Student: One leucine on a target helix stands out, because an isoleucine, a methionine and a phenylalanine from the antibody's heavy chain converge on it. The target is a cyclic diguanosine monophosphate-binding protein from Aliivibrio, and the binder is an antibody Fv.

Target sequence: MIERRKFSRVVYQANVALLKGNEQWNGSLMDLSLHGLLVGIDDECTLESNEQLTVDFTLNESDIHITTECSIVKRKNNTLRLCIHHIGIDSISHLKRLIELNVGNSDLLLRQLSELTEPT

Starting design: VH: QVQLVQSGAEVKKPGSSVKVSCKASGYSFDLSIINWVRQAPGQGLEYLGIIMLFFDRTNYNEKFKGRVTITADKSTSTAYMELSSLRSEDTAVYYCARTQLNLDRTKESRDVWGQGTMVTVSS VL: DVVMTQSPLSLPVTLGQPASISCRSSQSLVYDGEKTYLYWFQQRPGQSPRRLIYQASNRASGVPDRFSGSGSGTDFTLKISRVEAEDVGVYYCMQKFSFPLTFGQGTKLEIK

Co-folded model of the target and the binder:
């Protein structure tokens, strides 16, 4: 697997809460896009691929919460790759500006649109 | 269910402008991505431009050298394409085509086309 | 601009027989090894285009399974396993890899 970051992803660091039922884990947001997240976790986290959870984080130095419903695509050591399968309109509207400020290439935005309009 | 209804056919003189409307029925117009494509008689499809309503962005085919302007009115769920400085080679059927961002990734975003608007440019 | 080249431009086919349409792009349509930004459209006589295939190989909703897409990189193929009378029309490939969006010249499929 060639390791190259997608240009449509934003490197953004925040503390995140990972919520499943009555269980909660803490993690660190490593990057995000409109359809996915990369989250760092510690060794005590028991989440595995294909599990579904809620991911909640606050935009840095604000009281704006971003809440997404995700599934775990892959766990690799202390990293979870998450796919967003639902995000509310309020949350996605707050993320819009963050992503626009960090994606300056029109062709990357075009490719991001395909990922957001077509099933994977 | 989403449908796109375009404005009626137009006959225009060279040097004038035409503004074609594309009214979307349904909800979530703010998440729409609307492409404009034309087809000259007996010819293939040609991209004019795109409006991405969620990002408030447009992109235009530079072939048209700024003659294309794409806008939208969210209150009426209507997109517009204006082509200025018309020439006879601009005679074509003009289509709008819509998809949308999916807030729920389990849903398929439909690719819906308007019925087309014939624009005839003649002296 | 990414140039999209189709062949053949005219494709007479006997009912019930397979048909194959080629599309070549002037540059790779694959980004980061994941998705291929190649699309196929059908335009029946007198109608608006409709999407048949997205991302090179995925059938759009409502498209019969006799249609399939394949290929990657720069070479793509649309196949119809058994041509029916309703398949008459013009077929276009299109790329969404880079602005401006570009189409192939079209392939006119006819029943002979």
């Amino acid at each position: 697997m060639i390791e190259r970051r997608k240009f449509s992803r934003v490197v953004y660091q925040a503390n995140v809460a990972l919520l499943k039922g009555n269980e909660q884990w803490n993690g660190s947001l490593m990057d995000l896009s409109l359809h996915g997240l990369l989250v760092g976790i510690d060794d005590e986290c028991t989440l595995e691929s294909n599990e579904q959870l809620t991911v909640d984080f606050t935009l840095n130095e604000s009281d704006i919460h971003i809440t997404t419903e995700c599934s775990i695509v892959k766990r690799k050591n202390n990293t979870l790759r998450l796919c967003i399968h639902h995000i509310g309109i309020d949350s996605i509207s707050h993320l819009k500006r963050l992503i626009e400020l960090n994606v300056g290439n029109s062709d990357l935005l075009l490719r991001q649109l395909s990922e957001l309009t077509e099933p994977t | 269910q989403v449908q796109l209804v375009q404005s009626g056919a137009e006959v225009k003189k060279p040097g004038s402008s035409v503004k074609v409307s594309c009214k979307a029925s349904g909800y979530s117009f703010d998440l729409s991505i609307i492409n404009w494509v034309r087809q000259a008689p007996g010819q293939g499809l040609e991209y004019l431009g795109i409006i991405m309503l969620f990002f408030d962005r447009t992109n235009y085919n530079e072939k048209f050298k700024g003659r294309v302007t794409i806008t939208a009115d969210k209150s009426t769920s209507t997109a517009y394409m204006e082509l200025s400085s018309l020439r006879s080679e601009d005679t074509a059927v003009y289509y709008c085509a819509r998809t949308q961002l999916n807030l729920d990734r389990t849903k398929e975003s439909r690719d819906v086309w308007g019925q087309g608007t014939m624009v005839t440019v003649s002296s | 601009d990414v140039v999209m080249t189709q062949s053949p431009l005219s494709l007479p086919v006997t009912l019930g027989q397979p048909a194959s349409i080629s599309c070549r792009s002037s540059q790779s349509l694959v980004y980061d090894g994941e998705k291929t930004y190649l699309y196929w459209f059908q335009q029946r006589p007198g109608q608006s285009p409709r999407r048949l295939i997205y991302q090179a190989s995925n059938r759009a909703s409502g498209v019969p399974d006799r249609f399939s897409g394949s290929g990657s990189g720069t070479d793509f193929t649309l196949k119809i396993s058994r041509v029916e009378a309703e398949d008459v029309g013009v077929y276009y490939c299109m790329q969404k890899f880079s602005f401006p969006l570009t189409f192939g010249q079209g392939t006119k499929l006819e029943i002979k």

Tutor: That is target Leu113, numbering sequentially along each chain, antibody included. Every structure and binding effect we discuss is a computed prediction, not a measurement.

Student: The first round is light-chain Tyr54Trp, in the framework. What happens?

Tutor: By the model, it is about as likely to bind as the starting design, which remains the parent sequence, the one each round builds on. Tyrosine lies against target Glu118 and Pro119, and tryptophan does the same. The larger ring finds no new partner.

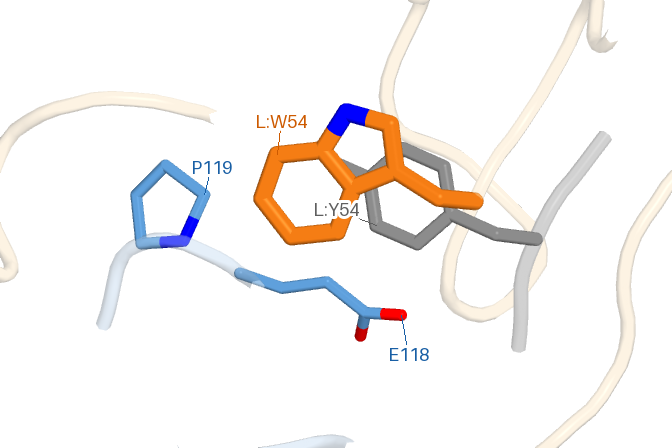
Light-chain Tyr54Trp beside target Glu118 and Pro119, with the old side chain gray, the new one orange and target residues blue. Here and below, any dashes link polar atoms that lie close in one sampled model; the text counts only contacts that most of the models share.

Student: What about heavy-chain Phe55Ser with light-chain Tyr37Glu/Tyr54Lys?

Tutor: Predicted binding becomes far less likely, and the parent sequence stays. No reliable structure emerges, so we can only reason from the old contacts. Heavy-chain Phe55, in CDR-H2, rests against target Leu34, Glu100, Leu109 and Leu113, a mostly greasy surface that serine is too small and polar to cover. Light-chain Tyr37, in CDR-L1, hydrogen-bonds to target Glu115, which could repel a glutamate. The lysine also removes the ring beside target Pro119. Any of these could contribute.

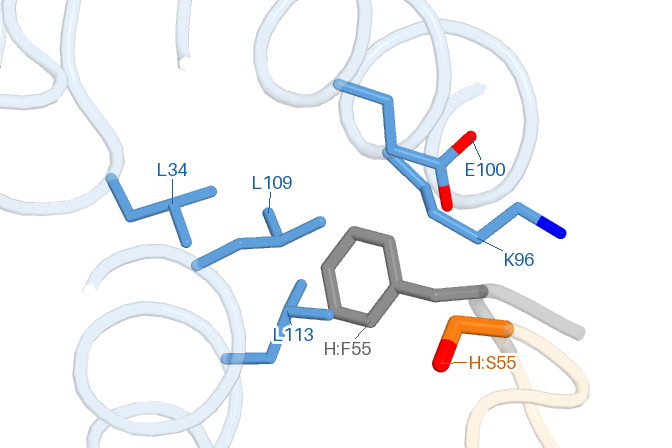
Heavy-chain Phe55Ser with target Leu34, Lys96, Glu100, Leu109 and Leu113.

Student: And heavy-chain Met52Ile/Phe55Tyr/Arg57Ile, all in CDR-H2?

Tutor: The model finds this less likely to bind, so it is dropped. All three original side chains touch target Leu109, and the methionine and phenylalanine also meet Leu113. Branched isoleucine may fit less easily than flexible methionine, and tyrosine's hydroxyl may be awkward among leucines. The variant's placement is uncertain, though, and no single change can be blamed.

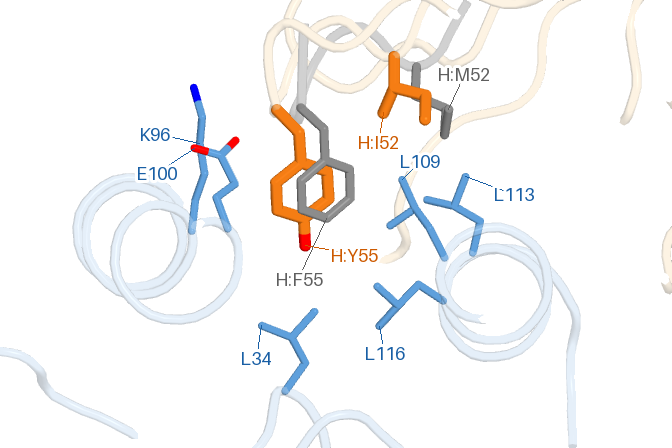
Heavy-chain Met52Ile/Phe55Tyr with target residues including Leu34, Leu109 and Leu113.

Student: How does heavy-chain Glu108Leu fare, in CDR-H3?

Tutor: It is more likely to bind, by the model, and becomes the parent sequence. Both side chains lie against target Pro119. A proline ring offers a nonpolar surface and no charge to pair with, so leucine plausibly suits it better. Removing a negative charge near the target's acidic tail may also help.

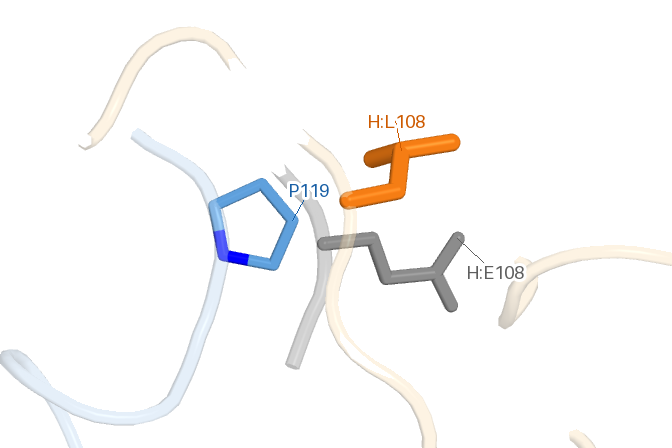
Heavy-chain Glu108Leu beside target Pro119.

Student: In the same loop, what does heavy-chain Thr106Asn do?

Tutor: It makes predicted binding less likely and is not kept. Threonine only grazes target His85, as does asparagine. A salt bridge even appears elsewhere, between light-chain Arg51 and target Glu118, so the contacts don't explain the loss. Perhaps threonine helps shape the loop.

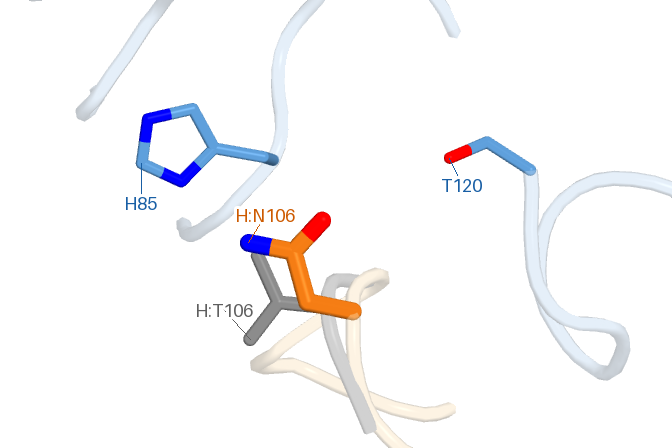
Heavy-chain Thr106Asn with target His85 and Thr120.

Student: What comes of heavy-chain Leu101Arg with light-chain Tyr31Val/Lys35His?

Tutor: That design is far less likely to bind, by the model, and is set aside. In the parent sequence, heavy-chain Leu101 of CDR-H3 nestles against target Leu113 and Leu116, probably a poor place for arginine's charge. In CDR-L1, light-chain Tyr31 touches target Leu108 and Arg111, while light-chain Lys35 meets target Glu115. Those contacts may suffer too, but there is no dependable new structure to check.

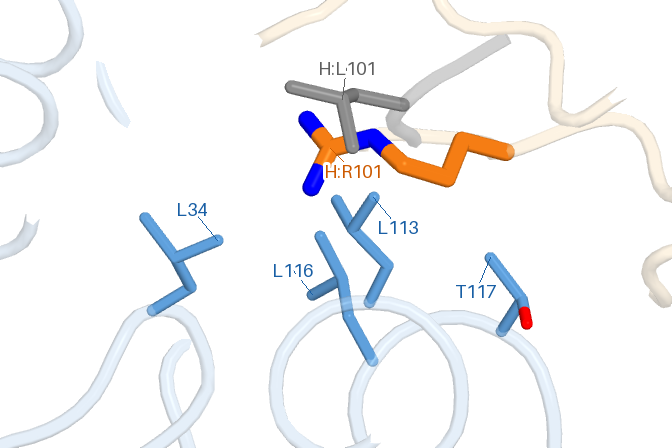
Heavy-chain Leu101Arg with target Leu34, Leu113, Leu116 and Thr117.

Student: How about heavy-chain Thr99Glu with light-chain Tyr54Met/Phe99Trp?

Tutor: The modelled likelihood of binding is essentially unchanged, so the parent sequence stands. The glutamate, in CDR-H3, keeps threonine's contact with target Thr117 but sits near the like charge of Glu118. Methionine covers target Glu118 and Pro119 as tyrosine does. The tryptophan, in CDR-L3, keeps a backbone hydrogen bond to target Asp107 but gives up phenylalanine's contacts with Ser106 and Leu110. Among other shifts, light-chain Tyr31 reaches target Phe7, and heavy-chain Asp56 loses its salt bridge to target Lys96. Gains and losses may cancel.

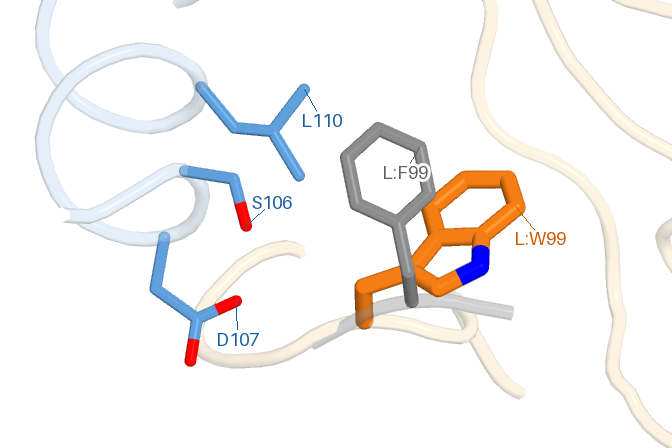
Light-chain Phe99Trp with target Ser106, Asp107 and Leu110.

Student: And light-chain Leu101Phe, also in CDR-L3?

Tutor: Binding is less likely in the prediction, so leucine stays. Either residue touches target Leu110, and heavy-chain Met52 now does too. However, light-chain Phe99 parts from target Ser106, light-chain Tyr37 parts from target Ser114, and heavy-chain Asp56 loses its salt bridge. The bulkier ring may be nudging its neighbors out of place.

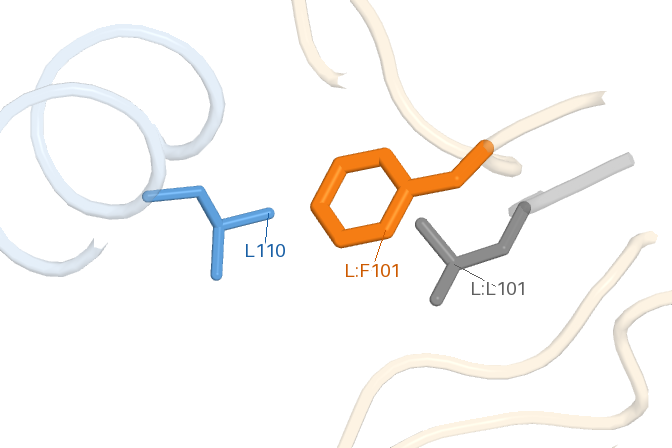
Light-chain Leu101Phe beside target Leu110.

Student: What happens with heavy-chain Asp104Tyr/Thr106Ser and light-chain Tyr54Ser?

Tutor: The model rates it far less likely to bind, and nothing carries forward. The two original CDR-H3 residues only brush the target around His85, so any effect there may come through loop shape. Serine at light-chain position 54 would cover less of target Glu118 and Pro119 than tyrosine, tryptophan or methionine. Without a trustworthy structure, both ideas remain guesses.

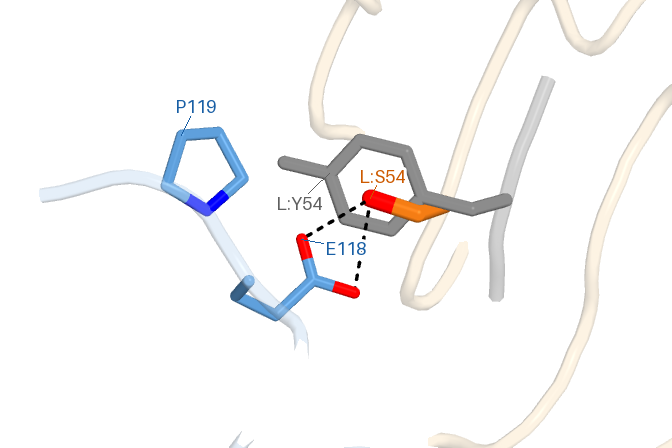
Light-chain Tyr54Ser with target Glu118 and Pro119.

Student: What about heavy-chain Met52Leu/Leu103Phe with light-chain Asp32Gly?

Tutor: This is far less likely to bind, by the model, and the parent sequence is retained. Heavy-chain Leu103, in CDR-H3, pairs its backbone with target Ile87 and tucks its side chain against Ile89 and Ile92, where phenylalanine may be too large. Leucine at heavy-chain position 52 could alter the fit against target Leu109 and Leu113. Light-chain Asp32 has no lasting target contact, but glycine could loosen CDR-L1. The variant cannot be placed reliably, and the causes stay entangled.

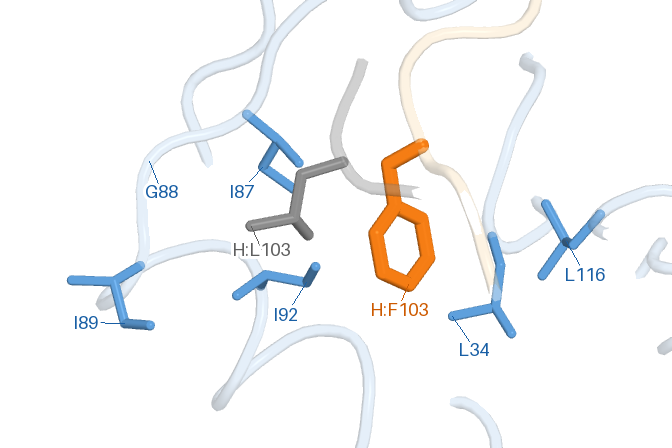
Heavy-chain Leu103Phe with target residues including Ile87, Ile89 and Ile92.

Student: How does light-chain Ser98Asn do?

Tutor: It is about as likely to bind as before, by the model, and is not adopted. This CDR-L3 serine touches target Asp107, whereas asparagine hydrogen-bonds to target Arg111. Trading one polar partner for another seems to bring little net benefit.

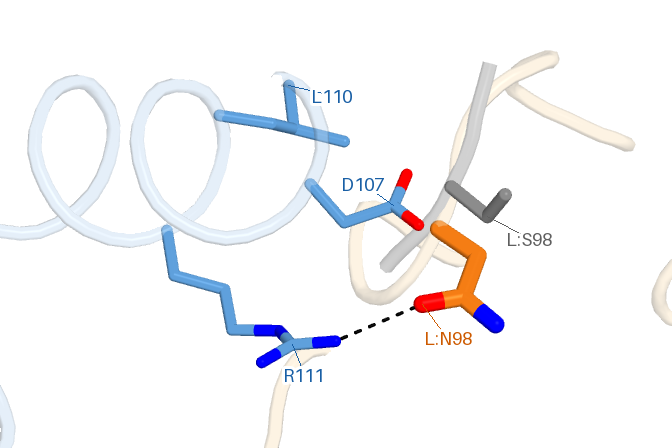
Light-chain Ser98Asn with target Asp107, Leu110 and Arg111.

Student: And light-chain Tyr31Arg/Tyr54Met/Phe99Trp?

Tutor: By the model, it is far more likely to bind, and all three changes enter the parent sequence. Arginine keeps tyrosine's contact with target Arg111, despite their like charges, and loses Leu108. Methionine makes no consistent contact here. Tryptophan rests on target Leu110, without phenylalanine's links to Ser106 and Asp107.

Elsewhere, heavy-chain Ile50 and Met52 close onto target Leu110, and the methionine also reaches Ser106. Some contacts disappear, including the heavy-chain Asp56 salt bridge and light-chain Lys35 against target Glu115. Better enclosure of target Leu110 may contribute, but the arginine's own contacts don't explain the gain.

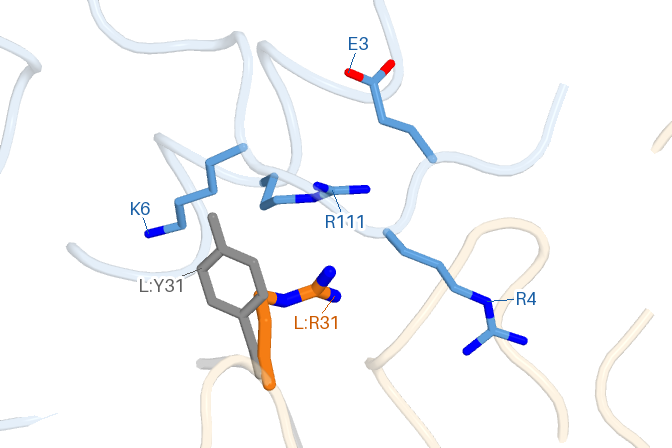
Light-chain Tyr31Arg, with the old binder laid onto the new pose, and target Glu3, Arg4, Lys6 and Arg111.

Student: What does heavy-chain Thr99Glu do on this parent sequence?

Tutor: Predicted binding becomes more likely, and the change is kept. Glutamate touches target Thr117 just as threonine does, so the benefit may be indirect. Heavy-chain Ile33 reaches target Leu110, heavy-chain Asn102 adds a hydrogen bond to the backbone of target Leu116, and light-chain Lys35 regains target Glu115. Heavy-chain Arg105 loses a backbone hydrogen bond with target Thr120.

This design differs from the earlier, neutral one containing heavy-chain Thr99Glu only by light-chain Tyr31Arg. That change therefore matters to the prediction, at least in this company.

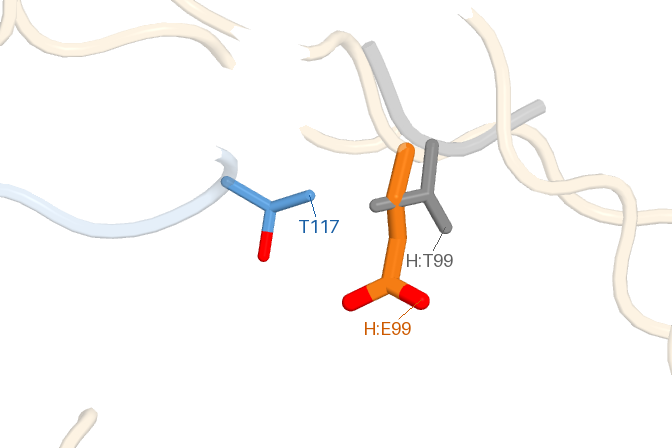
Heavy-chain Thr99Glu beside target Thr117.

Student: And heavy-chain Phe54Asp, in CDR-H2?

Tutor: The model makes it far less likely to bind, so phenylalanine stays. Its ring sits among target Leu34, Ile92, Lys96 and Leu113, and its backbone hydrogen-bonds to that lysine. Aspartate might seem a natural partner for lysine, but it probably leaves the hydrophobic surface uncovered and puts a charge against it. No reliable structure confirms that explanation, although the loss belongs to this one change.

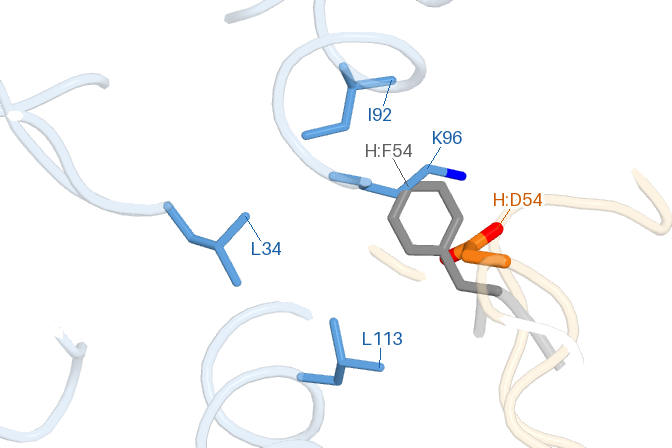
Heavy-chain Phe54Asp with target Leu34, Ile92, Lys96 and Leu113.

Student: Which design comes out best overall?

Tutor: The one with heavy-chain Thr99Glu/Glu108Leu and light-chain Tyr31Arg/Tyr54Met/Phe99Trp. By the model, it is far more likely to bind than the start, and its interface is confidently predicted.

Final design: VH: QVQLVQSGAEVKKPGSSVKVSCKASGYSFDLSIINWVRQAPGQGLEYLGIIMLFFDRTNYNEKFKGRVTITADKSTSTAYMELSSLRSEDTAVYYCAREQLNLDRTKLSRDVWGQGTMVTVSS VL: DVVMTQSPLSLPVTLGQPASISCRSSQSLVRDGEKTYLYWFQQRPGQSPRRLIMQASNRASGVPDRFSGSGSGTDFTLKISRVEAEDVGVYYCMQKFSWPLTFGQGTKLEIK

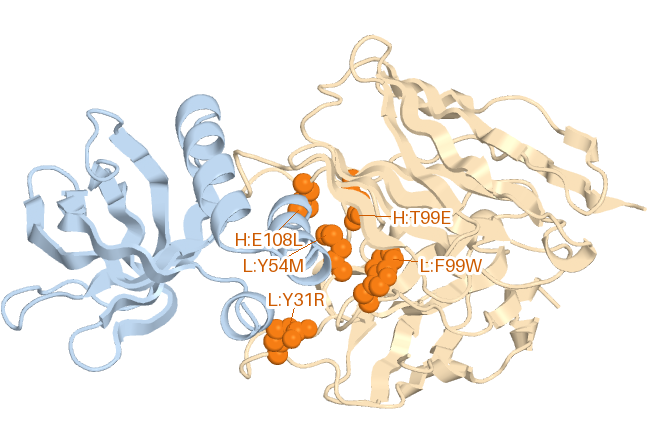
The whole final complex, with the target pale blue, the binder pale orange and side chains that differ from the start as orange spheres.

Student: So what does this target want from a binder?

Tutor: The predictions favor hydrophobic cover around target Leu113, from heavy-chain Phe54, Phe55, Met52 and Leu101, with the clearest evidence for Phe54. Heavy-chain Leu103 covers target Ile89 and Ile92, and heavy-chain Leu108 suits target Pro119. Target Leu110 is enclosed by heavy-chain Ile33, Ile50 and Met52 with light-chain Trp99.

Around that core, the favored design pairs CDR-H3 backbone with target His85, Ile87 and Leu116. It meets target Glu115 and Glu118 with positive charges from heavy-chain Arg105 and light-chain Lys35 and Lys96, and hydrogen bonds from light-chain Tyr37, Tyr39 and Gln55. Light-chain Arg31 and heavy-chain Glu99 are favored in this combination.

The predictions argue against aspartate at heavy-chain position 54, asparagine at heavy-chain position 106 and a bulky ring at light-chain position 101. More tentatively, since those changes come in groups, they discourage polar, charged or oversized replacements elsewhere in the hydrophobic core.